# Fitting an antibody Fv to a Bacteroidales DUF3791 protein

The surface this antibody covers is mostly helix, with short stretches of loop. It belongs to a DUF3791 domain-containing protein from Bacteroidales and mixes charged, aromatic and small side chains.

The target, possibly one domain of the full protein: MDLEINDKNLYLLLPGKVSRMVQIYSHEYNIPIIEALKRFYLSDTYKKLADETTKLWHYGAVALYQEFIDELKNKENENGNK

The starting Fv: VH: QVQLVQSGAEVKKPGASVKVSCKASGYTFTGYTLSWVRQAPGQGLEWMGVINGGGSTVYAQKLQGRVTMTTDTSTSTAYMELRSLRSDDTAVYYCARDGGYGFDVWGQGTTVTVSS VL: DIQMTQSPSSLSASVGDRVTITCRASEDIYDDLSWYQQKPGKAPKLLIYAADSLETGVPSRFSGSGSGTDFTLTISSLQPEDFATYYCQQEYRGVTFGQGTKLEIK

Predicted starting complex, target first:
Amino acid sequence: MDLEINDKNLYLLLPGKVSRMVQIYSHEYNIPIIEALKRFYLSDTYKKLADETTKLWHYGAVALYQEFIDELKNKENENGNK
Amino acid sequence: QVQLVQSGAEVKKPGASVKVSCKASGYTFTGYTLSWVRQAPGQGLEWMGVINGGGSTVYAQKLQGRVTMTTDTSTSTAYMELRSLRSDDTAVYYCARDGGYGFDVWGQGTTVTVSS
Amino acid sequence: DIQMTQSPSSLSASVGDRVTITCRASEDIYDDLSWYQQKPGKAPKLLIYAADSLETGVPSRFSGSGSGTDFTLTISSLQPEDFATYYCQQEYRGVTFGQGTKLEIK
Repeated sequence: MDLEINDKNLYLLLPGKVSRMVQIYSHEYNIPIIEALKRFYLSDTYKKLADETTKLWHYGAVALYQEFIDELKNKENENGNK
Repeated sequence: QVQLVQSGAEVKKPGASVKVSCKASGYTFTGYTLSWVRQAPGQGLEWMGVINGGGSTVYAQKLQGRVTMTTDTSTSTAYMELRSLRSDDTAVYYCARDGGYGFDVWGQGTTVTVSS
Repeated sequence: DIQMTQSPSSLSASVGDRVTITCRASEDIYDDLSWYQQKPGKAPKLLIYAADSLETGVPSRFSGSGSGTDFTLTISSLQPEDFATYYCQQEYRGVTFGQGTKLEIK
């Protein structure tokens, strides 16, 4: 995924909500920070964050983290009941 | 030096509108969200809404329909317009920067007085 | 909306006292709580973010604790310059401030 940084998405990428959320994910799941960032950008949670009609962009980093982890758990349940 | 400088005091009549400016300096303007917070005399802080670097907004439900927040990225300036003013809109209006670690930088405040 | 309730509304204390101010959220906000100090005629000043993280330049006598719904701001040894009103604020979902706690120095 190519990330184009511009004035319209810069607020998603600077050390704030996304940075804090990705750091929590990286630490709790023992995933390198760059890989954690990549997994987040491929998620439906990021698509909702980037879709300004969802209003998710005004949620705190912990709320975003919970959305993302809930997505991961739901996808685990849907894809593999093993 | 990170700084938010707001426009000067305003006196308005009921039914009018007011537009307050907040000029940012010392940081990448579009990299933070900017909230507006007001404080009526002797009262607590009331969050009014937030605008992001892409120009999208979320407003407090009480103010939905009466408030418009905009930015001009070429001048690093945010604006808050409150319409259909009432006497209970008399307050000090603040802009505040948020990068996800609390509101770390505040403007000096703009006093808006609504009186007949 | 998430409601934030501070206690007490006001208190008086002496220099050197340990002061505790509490804040309760109407629902789980995890650790997404900040504390602000406001002196008369001035903008609020951030003291603590993420429930317990001290903002740069804030004296170490200030500390925060709690998670979930119950949070505490503590001033370990009150100084004369700590006379102010203190606000808690959540930003877990949206932004809500507590009503404020006015701290008066005896």

Numbering runs sequentially along each chain, and antibody residues are marked VH or VL. The covered surface includes target Gly16, Lys17 and Arg20, plus much of the stretch from Glu52 to Glu67. All structures and binding effects here are computed, based on a model's assessment of the interface, and none is measured. Each candidate is built on and compared with the template, the best design so far.

1. VH G54R, VH Y101D and VL R93K come together. VH Gly54 only grazes the target, VH Tyr101 rests on target Gly16 and Arg20, and VL Arg93 lies against target Tyr59. Predicted binding is improved, and this candidate becomes the template. VH Arg54 forms a salt bridge with target Glu52 and packs against Lys8 and Tyr11. VL Lys93 keeps target Tyr59 and adds Ala63, while VH Asp101 just brushes target Arg20. The new charge pair is a plausible contributor, though no swap is tested alone.

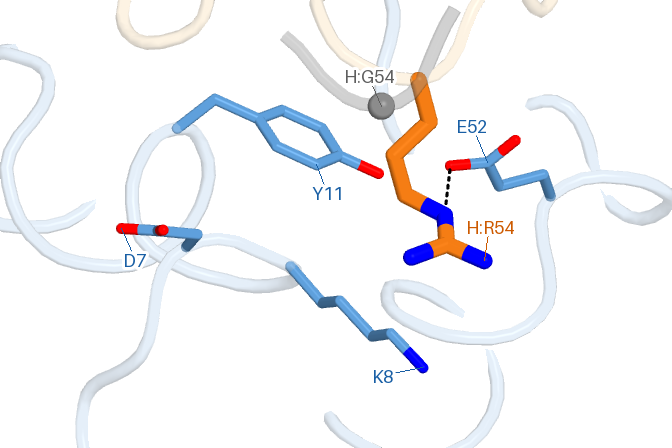
VH G54R beside target Asp7, Lys8, Tyr11 and Glu52, with the old side chain gray, the new one orange and target residues blue. Only one of the repeated predictions is pictured each time, with dashes for its possible hydrogen bonds; the description keeps to bonds found in a majority of the models.

2. VH V58L lengthens a valine that sits against target Lys55, Trp57 and His58. VH G99S replaces a glycine whose backbone hydrogen-bonds to those of target Gly16 and Lys17. The pair is predicted to bind far worse. No reliable bound arrangement emerges, so crowding at either close contact is only a guess.

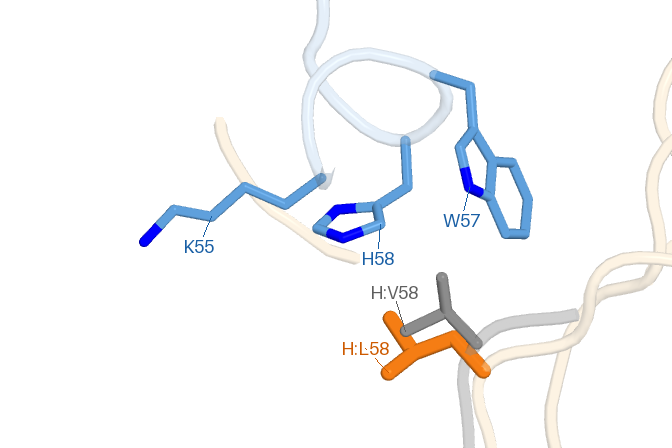
VH V58L with target Lys55, Trp57 and His58.

3. VH T33Q changes a threonine packed against target Trp57, and VH G100L adds a side chain where glycine skims target Lys17. Together they are predicted to strengthen binding, and both join the template. VH Gln33 keeps the tryptophan contact and hydrogen-bonds to target Lys17. VH Leu100 lies across target Gly16, Lys17 and Arg20, hydrogen-bonding to the arginine through its backbone. That arginine trades its salt bridge with VL Asp31 for one with VH Asp101, and the VH Gly99 backbone bonds disappear. The extra packing may outweigh those losses.

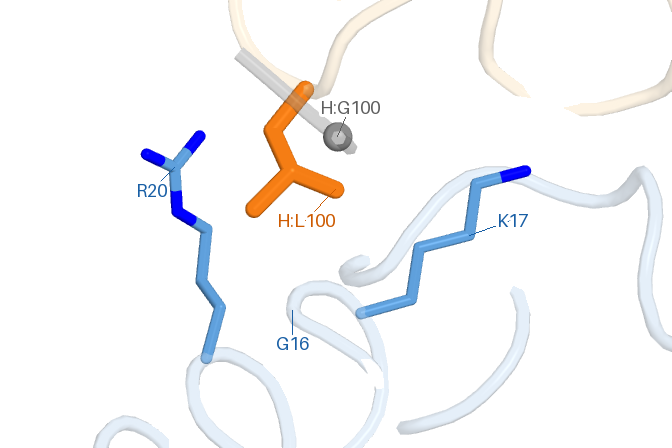
VH G100L with target Gly16, Lys17 and Arg20.

4. VH Q33S and VH L100G shrink the residues that reach target Trp57 and the Gly16, Lys17 and Arg20 patch. Predicted binding is sharply reduced. VH Ser33 hardly reaches the tryptophan, and VH Gly100 makes no lasting contact. VL Asp31 recovers its bridge to target Arg20, which apparently cannot replace the missing packing.

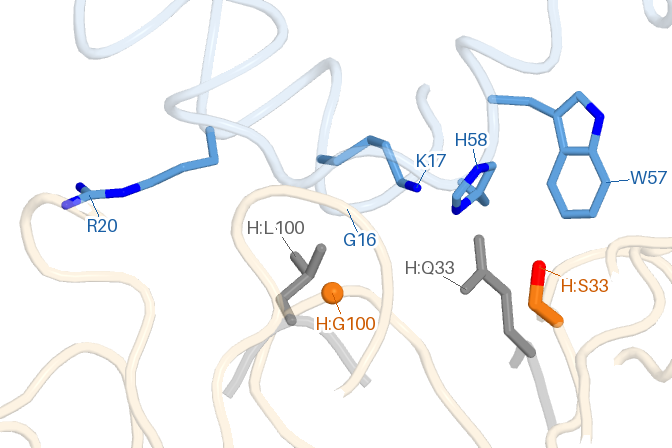
VH L100G and Q33S with target Gly16, Lys17, Arg20, Trp57 and His58.

5. This candidate combines VH V50Y, VH L100R and VL Y30H. The old residues touch, respectively, target Trp57, the patch around Lys17, and Val62 with Gln66. It is predicted to bind much worse, and the model cannot place it with confidence. Tyrosine may be too bulky beside the tryptophan, or arginine may be repelled by the basic patch, but the effects cannot be separated.

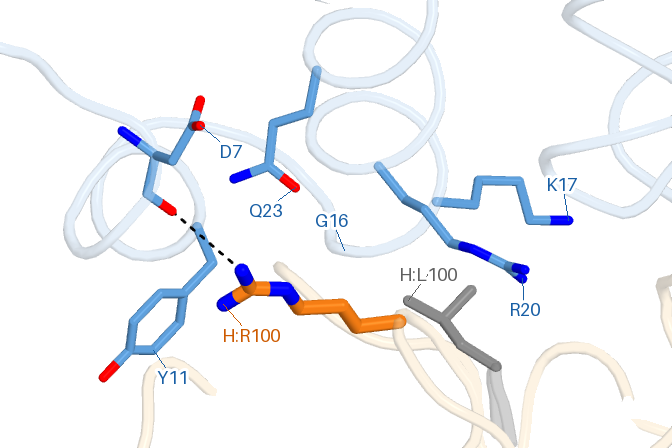
VH L100R with target Asp7, Tyr11, Gly16, Lys17, Arg20 and Gln23.

6. VL E91K reverses the charge of a residue that meets target Gly60 through a backbone-to-backbone hydrogen bond. Predicted binding is improved, so the swap enters the template. VL Lys91 keeps that bond and adds no contact, while the hydrogen bonds from VH Gln33 to target Lys17 and from VH Leu100 to target Arg20 drop out. The contacts do not explain the gain. A longer-range charge effect or a change in loop shape is possible.

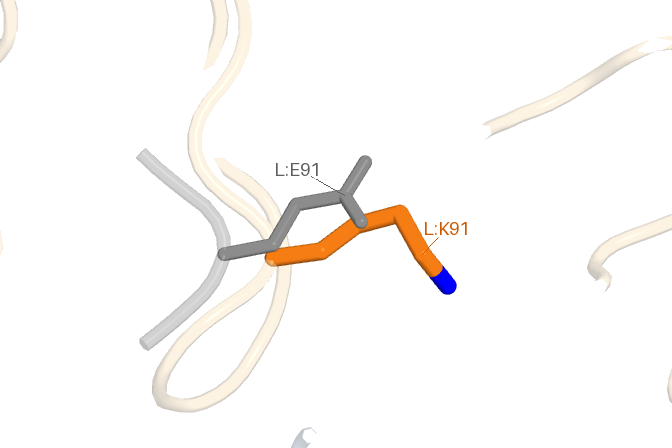
VL E91K, with no target residue near enough to draw.

7. VH L100G, by itself, removes the leucine covering target Gly16, Lys17 and Arg20. This is predicted to weaken binding greatly. Glycine only grazes the arginine, and VL Tyr30 loses a hydrogen bond to target Gln66, although VH Gln33 regains its bond to target Lys17. Here the leucine's value is isolated. Lysine and arginine have long hydrocarbon stems beneath their charges, and these, next to a bare glycine, probably make a good seat for a nonpolar side chain.

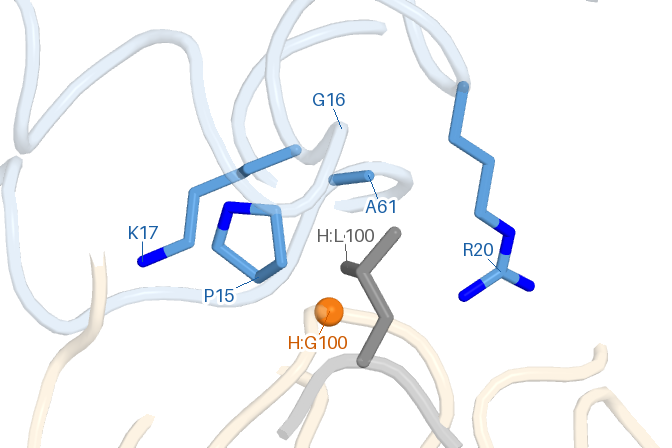
VH L100G with target Pro15, Gly16, Lys17, Arg20 and Ala61.

8. VH G31Q puts a polar side chain on a CDR-H1 glycine that has no consistent target contact. Predicted binding is essentially unchanged, and the template stays. The glutamine finds no partner either, suggesting that this position lies outside the working interface.

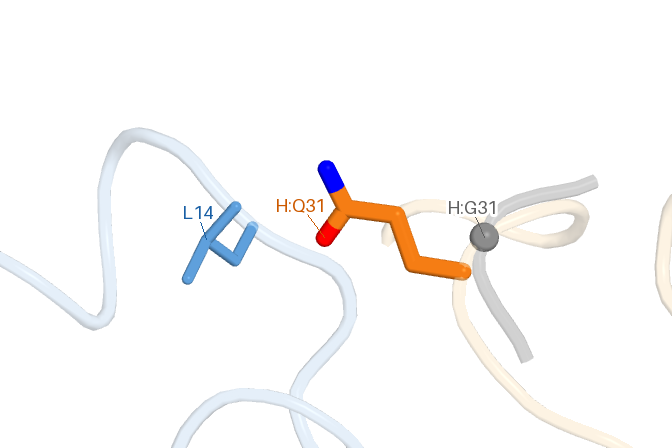
VH G31Q near target Leu14.

9. VH G31Q is paired with VL V95T in CDR-L3. Neither original residue holds on to the target. The candidate is predicted to bind about as well as the template. Both replacements also stay clear, so their polar groups presumably have little to contribute.

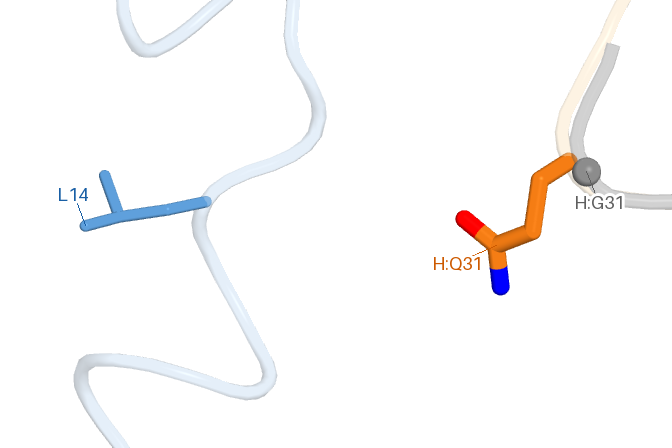
VH G31Q, one of this candidate's swaps, near target Leu14.

10. VL V95T alone exchanges a methyl for a hydroxyl on a valine with no stable target contact. Predicted binding stays level. Threonine makes no contact either, and its similar branched shape probably leaves the loop undisturbed.

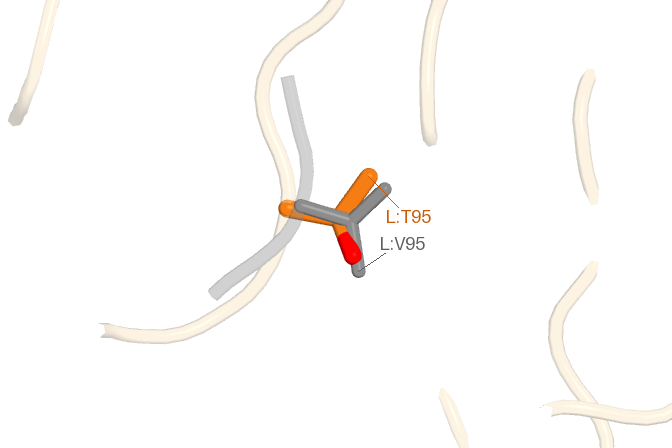
VL V95T, with no target residue within drawing range.

11. The swaps are VH S56P, T57I and D101G. VH Ser56 hydrogen-bonds to target Glu52 and packs against Trp57, VH Thr57 skims that tryptophan, and VH Asp101 pairs with target Arg20. Predicted binding is heavily reduced. Proline touches both of serine's partners but cannot donate a hydrogen bond, isoleucine remains marginal, and glycine loses the arginine. The bridge from VH Arg54 to target Glu52 goes too. Losing charge pairs at both sites is a likely cause.

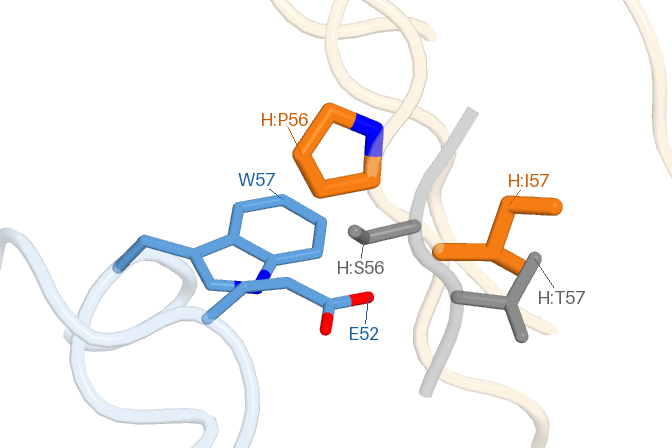
VH S56P and T57I with target Glu52 and Trp57.

12. VH G31S alters a glycine with no regular contact, and VH T57I a threonine at the fringe of target Trp57. Predicted binding is about the same, so neither is kept. Serine finds no partner, and isoleucine still only brushes the ring. This suggests that the predicted loss in candidate 11 comes mainly from its other swaps.

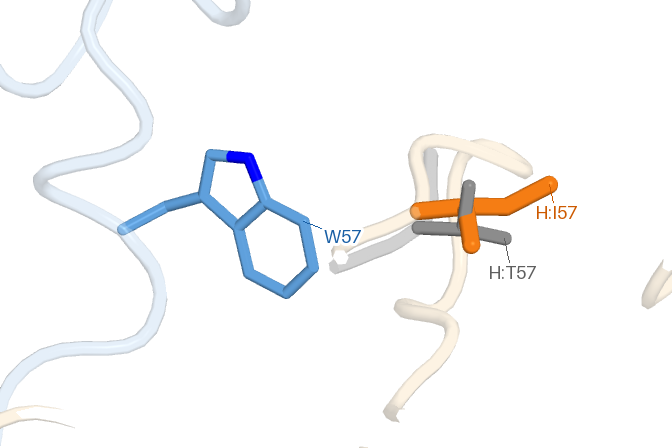
VH T57I beside target Trp57.

13. VH Q33M, VH R54G and VL G94T replace a glutamine lying on target Trp57, the arginine paired with target Glu52, and a glycine grazing target His58. The combination is predicted to weaken binding. Methionine keeps the tryptophan and adds target Tyr11, while threonine stays peripheral. VH Gly54 cannot form the salt bridge, and VL Tyr30 loses its hydrogen bond to target Gln66. These losses may outweigh the added packing, leaving methionine's own merit unknown.

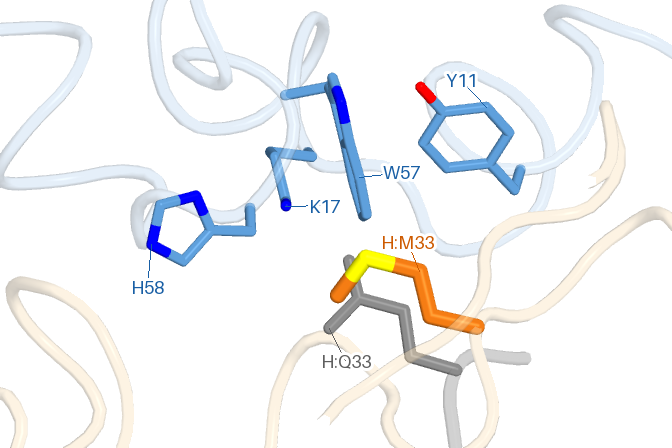
VH Q33M with target Tyr11, Lys17, Trp57 and His58.

14. VH N52F substitutes an aromatic ring for an asparagine packed against target Trp57. Predicted binding is drastically reduced, and no dependable complex is found. Aromatic rings often pack well together, but the space beside this tryptophan may only fit something as compact as asparagine.

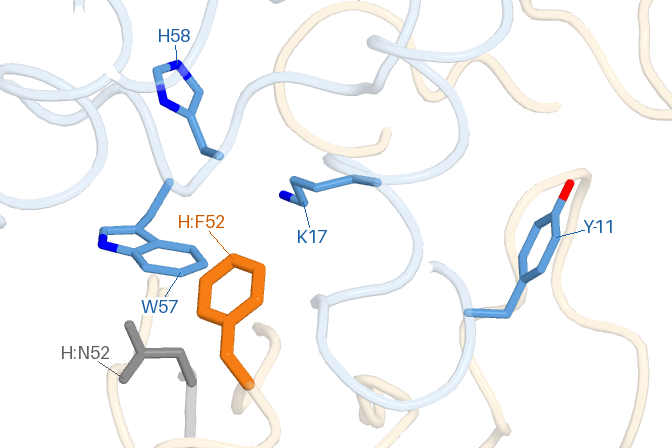
VH N52F with target Tyr11, Lys17, Trp57 and His58.

15. VH Y32R changes a tyrosine without a steady contact, while VH S56P replaces the serine that bonds to target Glu52 and touches Trp57. This candidate is predicted to bind worse. The new arginine stays off the target, and proline packs without hydrogen bonding. VH Gln33 loses target Trp57, and, as in candidate 11, VH Arg54 loses its salt bridge. The repeat hints that serine helps organize CDR-H2 around the glutamate, though proline is never tested alone.

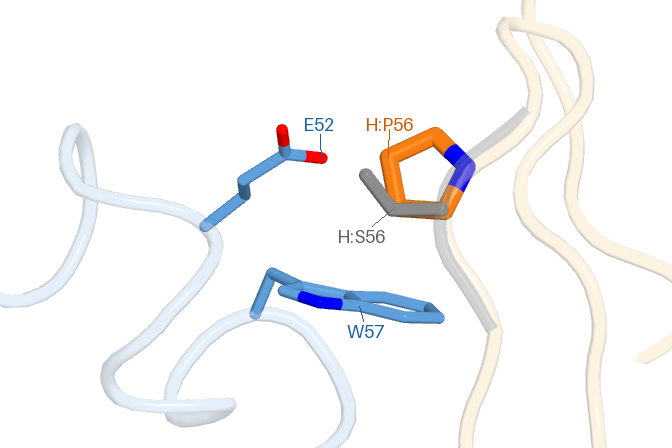
VH S56P with target Glu52 and Trp57.

16. VH R54Y, VH L100R and VL D32H change the partner of target Glu52, the leucine on the basic patch, and an aspartate skimming target Gly60 and Ala61. The trio is predicted to weaken binding severely. New contacts do form: tyrosine hydrogen-bonds to the target backbone from Asp7 to Asn9, and histidine to that of Val62. But the bridge to target Glu52 is gone, VH Arg100 leaves the patch for target Pro15, and the VL chain loses its hold on target Gln66 and part of its backbone pairing with Gly60. The new contacts seem a poor exchange.

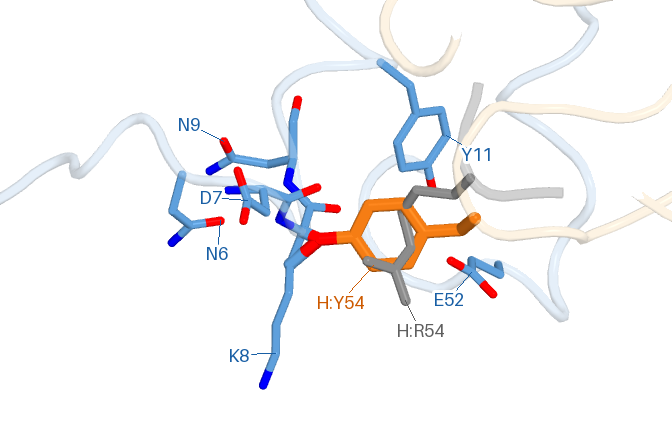
VH R54Y with target Asn6, Asp7, Lys8, Asn9, Tyr11 and Glu52.

17. VH R54K and VH L100S revisit the residues facing target Glu52 and the basic patch. VL Y92M replaces a tyrosine that packs against target Val62 and Ala63 and bonds to Gly60 through its backbone. Predicted binding is much reduced. Lysine preserves the salt bridge, and methionine keeps the tyrosine's contacts. Serine, however, loses the patch, and VH Asp101 lets go of target Arg20. Given candidate 7, the missing leucine is the leading suspect.

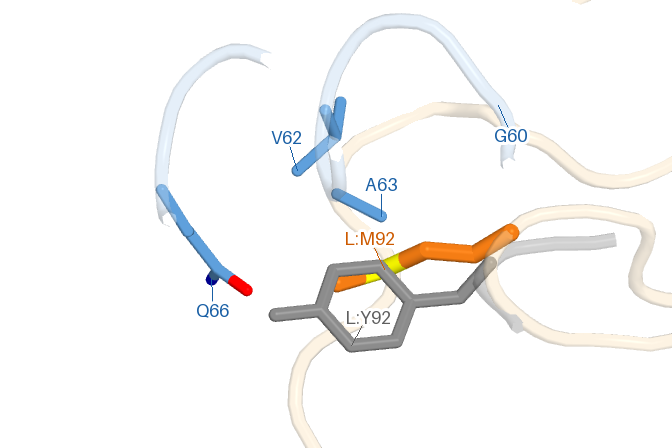
VL Y92M with target Gly60, Val62, Ala63 and Gln66.

18. VH N52E, VL D32T and VL Y92L alter residues that respectively touch target Trp57, graze Gly60 and Ala61, and cover Val62 and Ala63. The result is predicted to bind far worse. The glutamate and leucine keep their predecessors' contacts, and threonine reaches target Val62. Yet VH Arg54 leaves its salt bridge for hydrogen bonds to target Tyr11 and the Ala50 backbone, and VL Lys91 loses its bond to target Gly60. The longer, acidic side chain may disturb CDR-H2, but the VL swaps could share the blame.

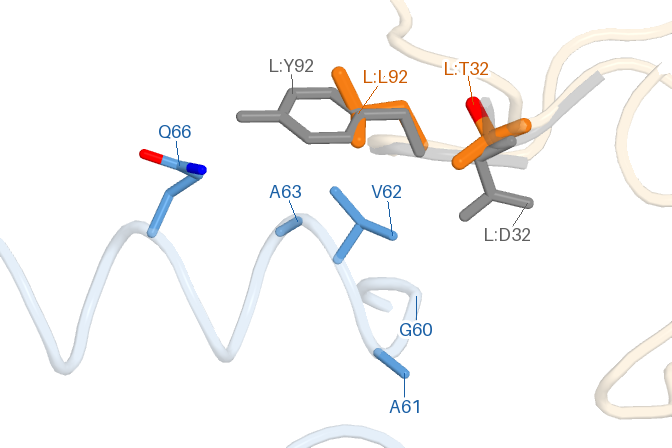
VL Y92L and D32T with target Gly60, Ala61, Val62, Ala63 and Gln66.

The best design overall is candidate 6, carrying VH T33Q, G54R, G100L and Y101D with VL E91K and R93K. It is predicted to bind far better than the starting Fv, and its modelled interface has moderate confidence.

Its sequence: VH: QVQLVQSGAEVKKPGASVKVSCKASGYTFTGYQLSWVRQAPGQGLEWMGVINGRGSTVYAQKLQGRVTMTTDTSTSTAYMELRSLRSDDTAVYYCARDGLDGFDVWGQGTTVTVSS VL: DIQMTQSPSSLSASVGDRVTITCRASEDIYDDLSWYQQKPGKAPKLLIYAADSLETGVPSRFSGSGSGTDFTLTISSLQPEDFATYYCQQKYKGVTFGQGTKLEIK

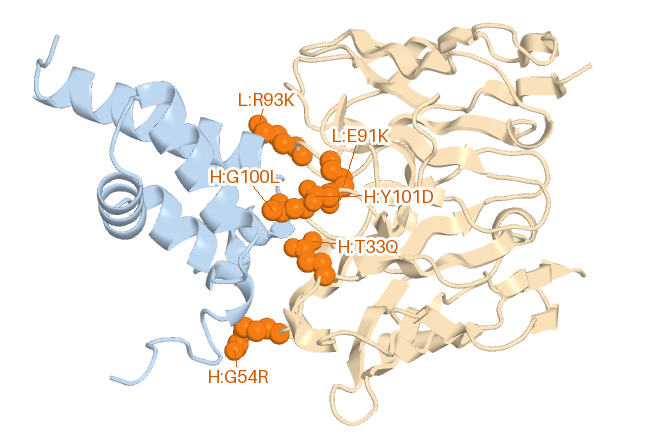
The final complex, with the target pale blue, the binder pale orange and side chains that differ from the start as orange spheres.

For this target, the predictions most clearly favor a nonpolar side chain, leucine, at VH 100 over target Gly16, Lys17 and Arg20, with an acidic neighbor at VH 101 to pair with the arginine. At target Glu52 they favor a positive charge at VH 54 and a small hydrogen-bond donor at VH 56. Target Trp57 is best surrounded by the modestly sized VH Gln33, Val50, Asn52 and Val58.

On the VL side, the favored design pairs the backbone of Lys91 and Tyr92 with target Gly60, and sets Tyr30, Tyr92 and Lys93 against target Tyr59, Val62, Ala63 and Gln66. Lysine is preferred to glutamate at VL 91, for reasons that remain unclear.

The predictions argue against glycine at VH 100 and phenylalanine at VH 52. Less firmly, since these come only in combinations, they disfavor serine or arginine at VH 100, proline at VH 56 and larger residues at VH 50 or 58. The swaps tried at VH 31, VH 57 and VL 95 appear to offer little either way.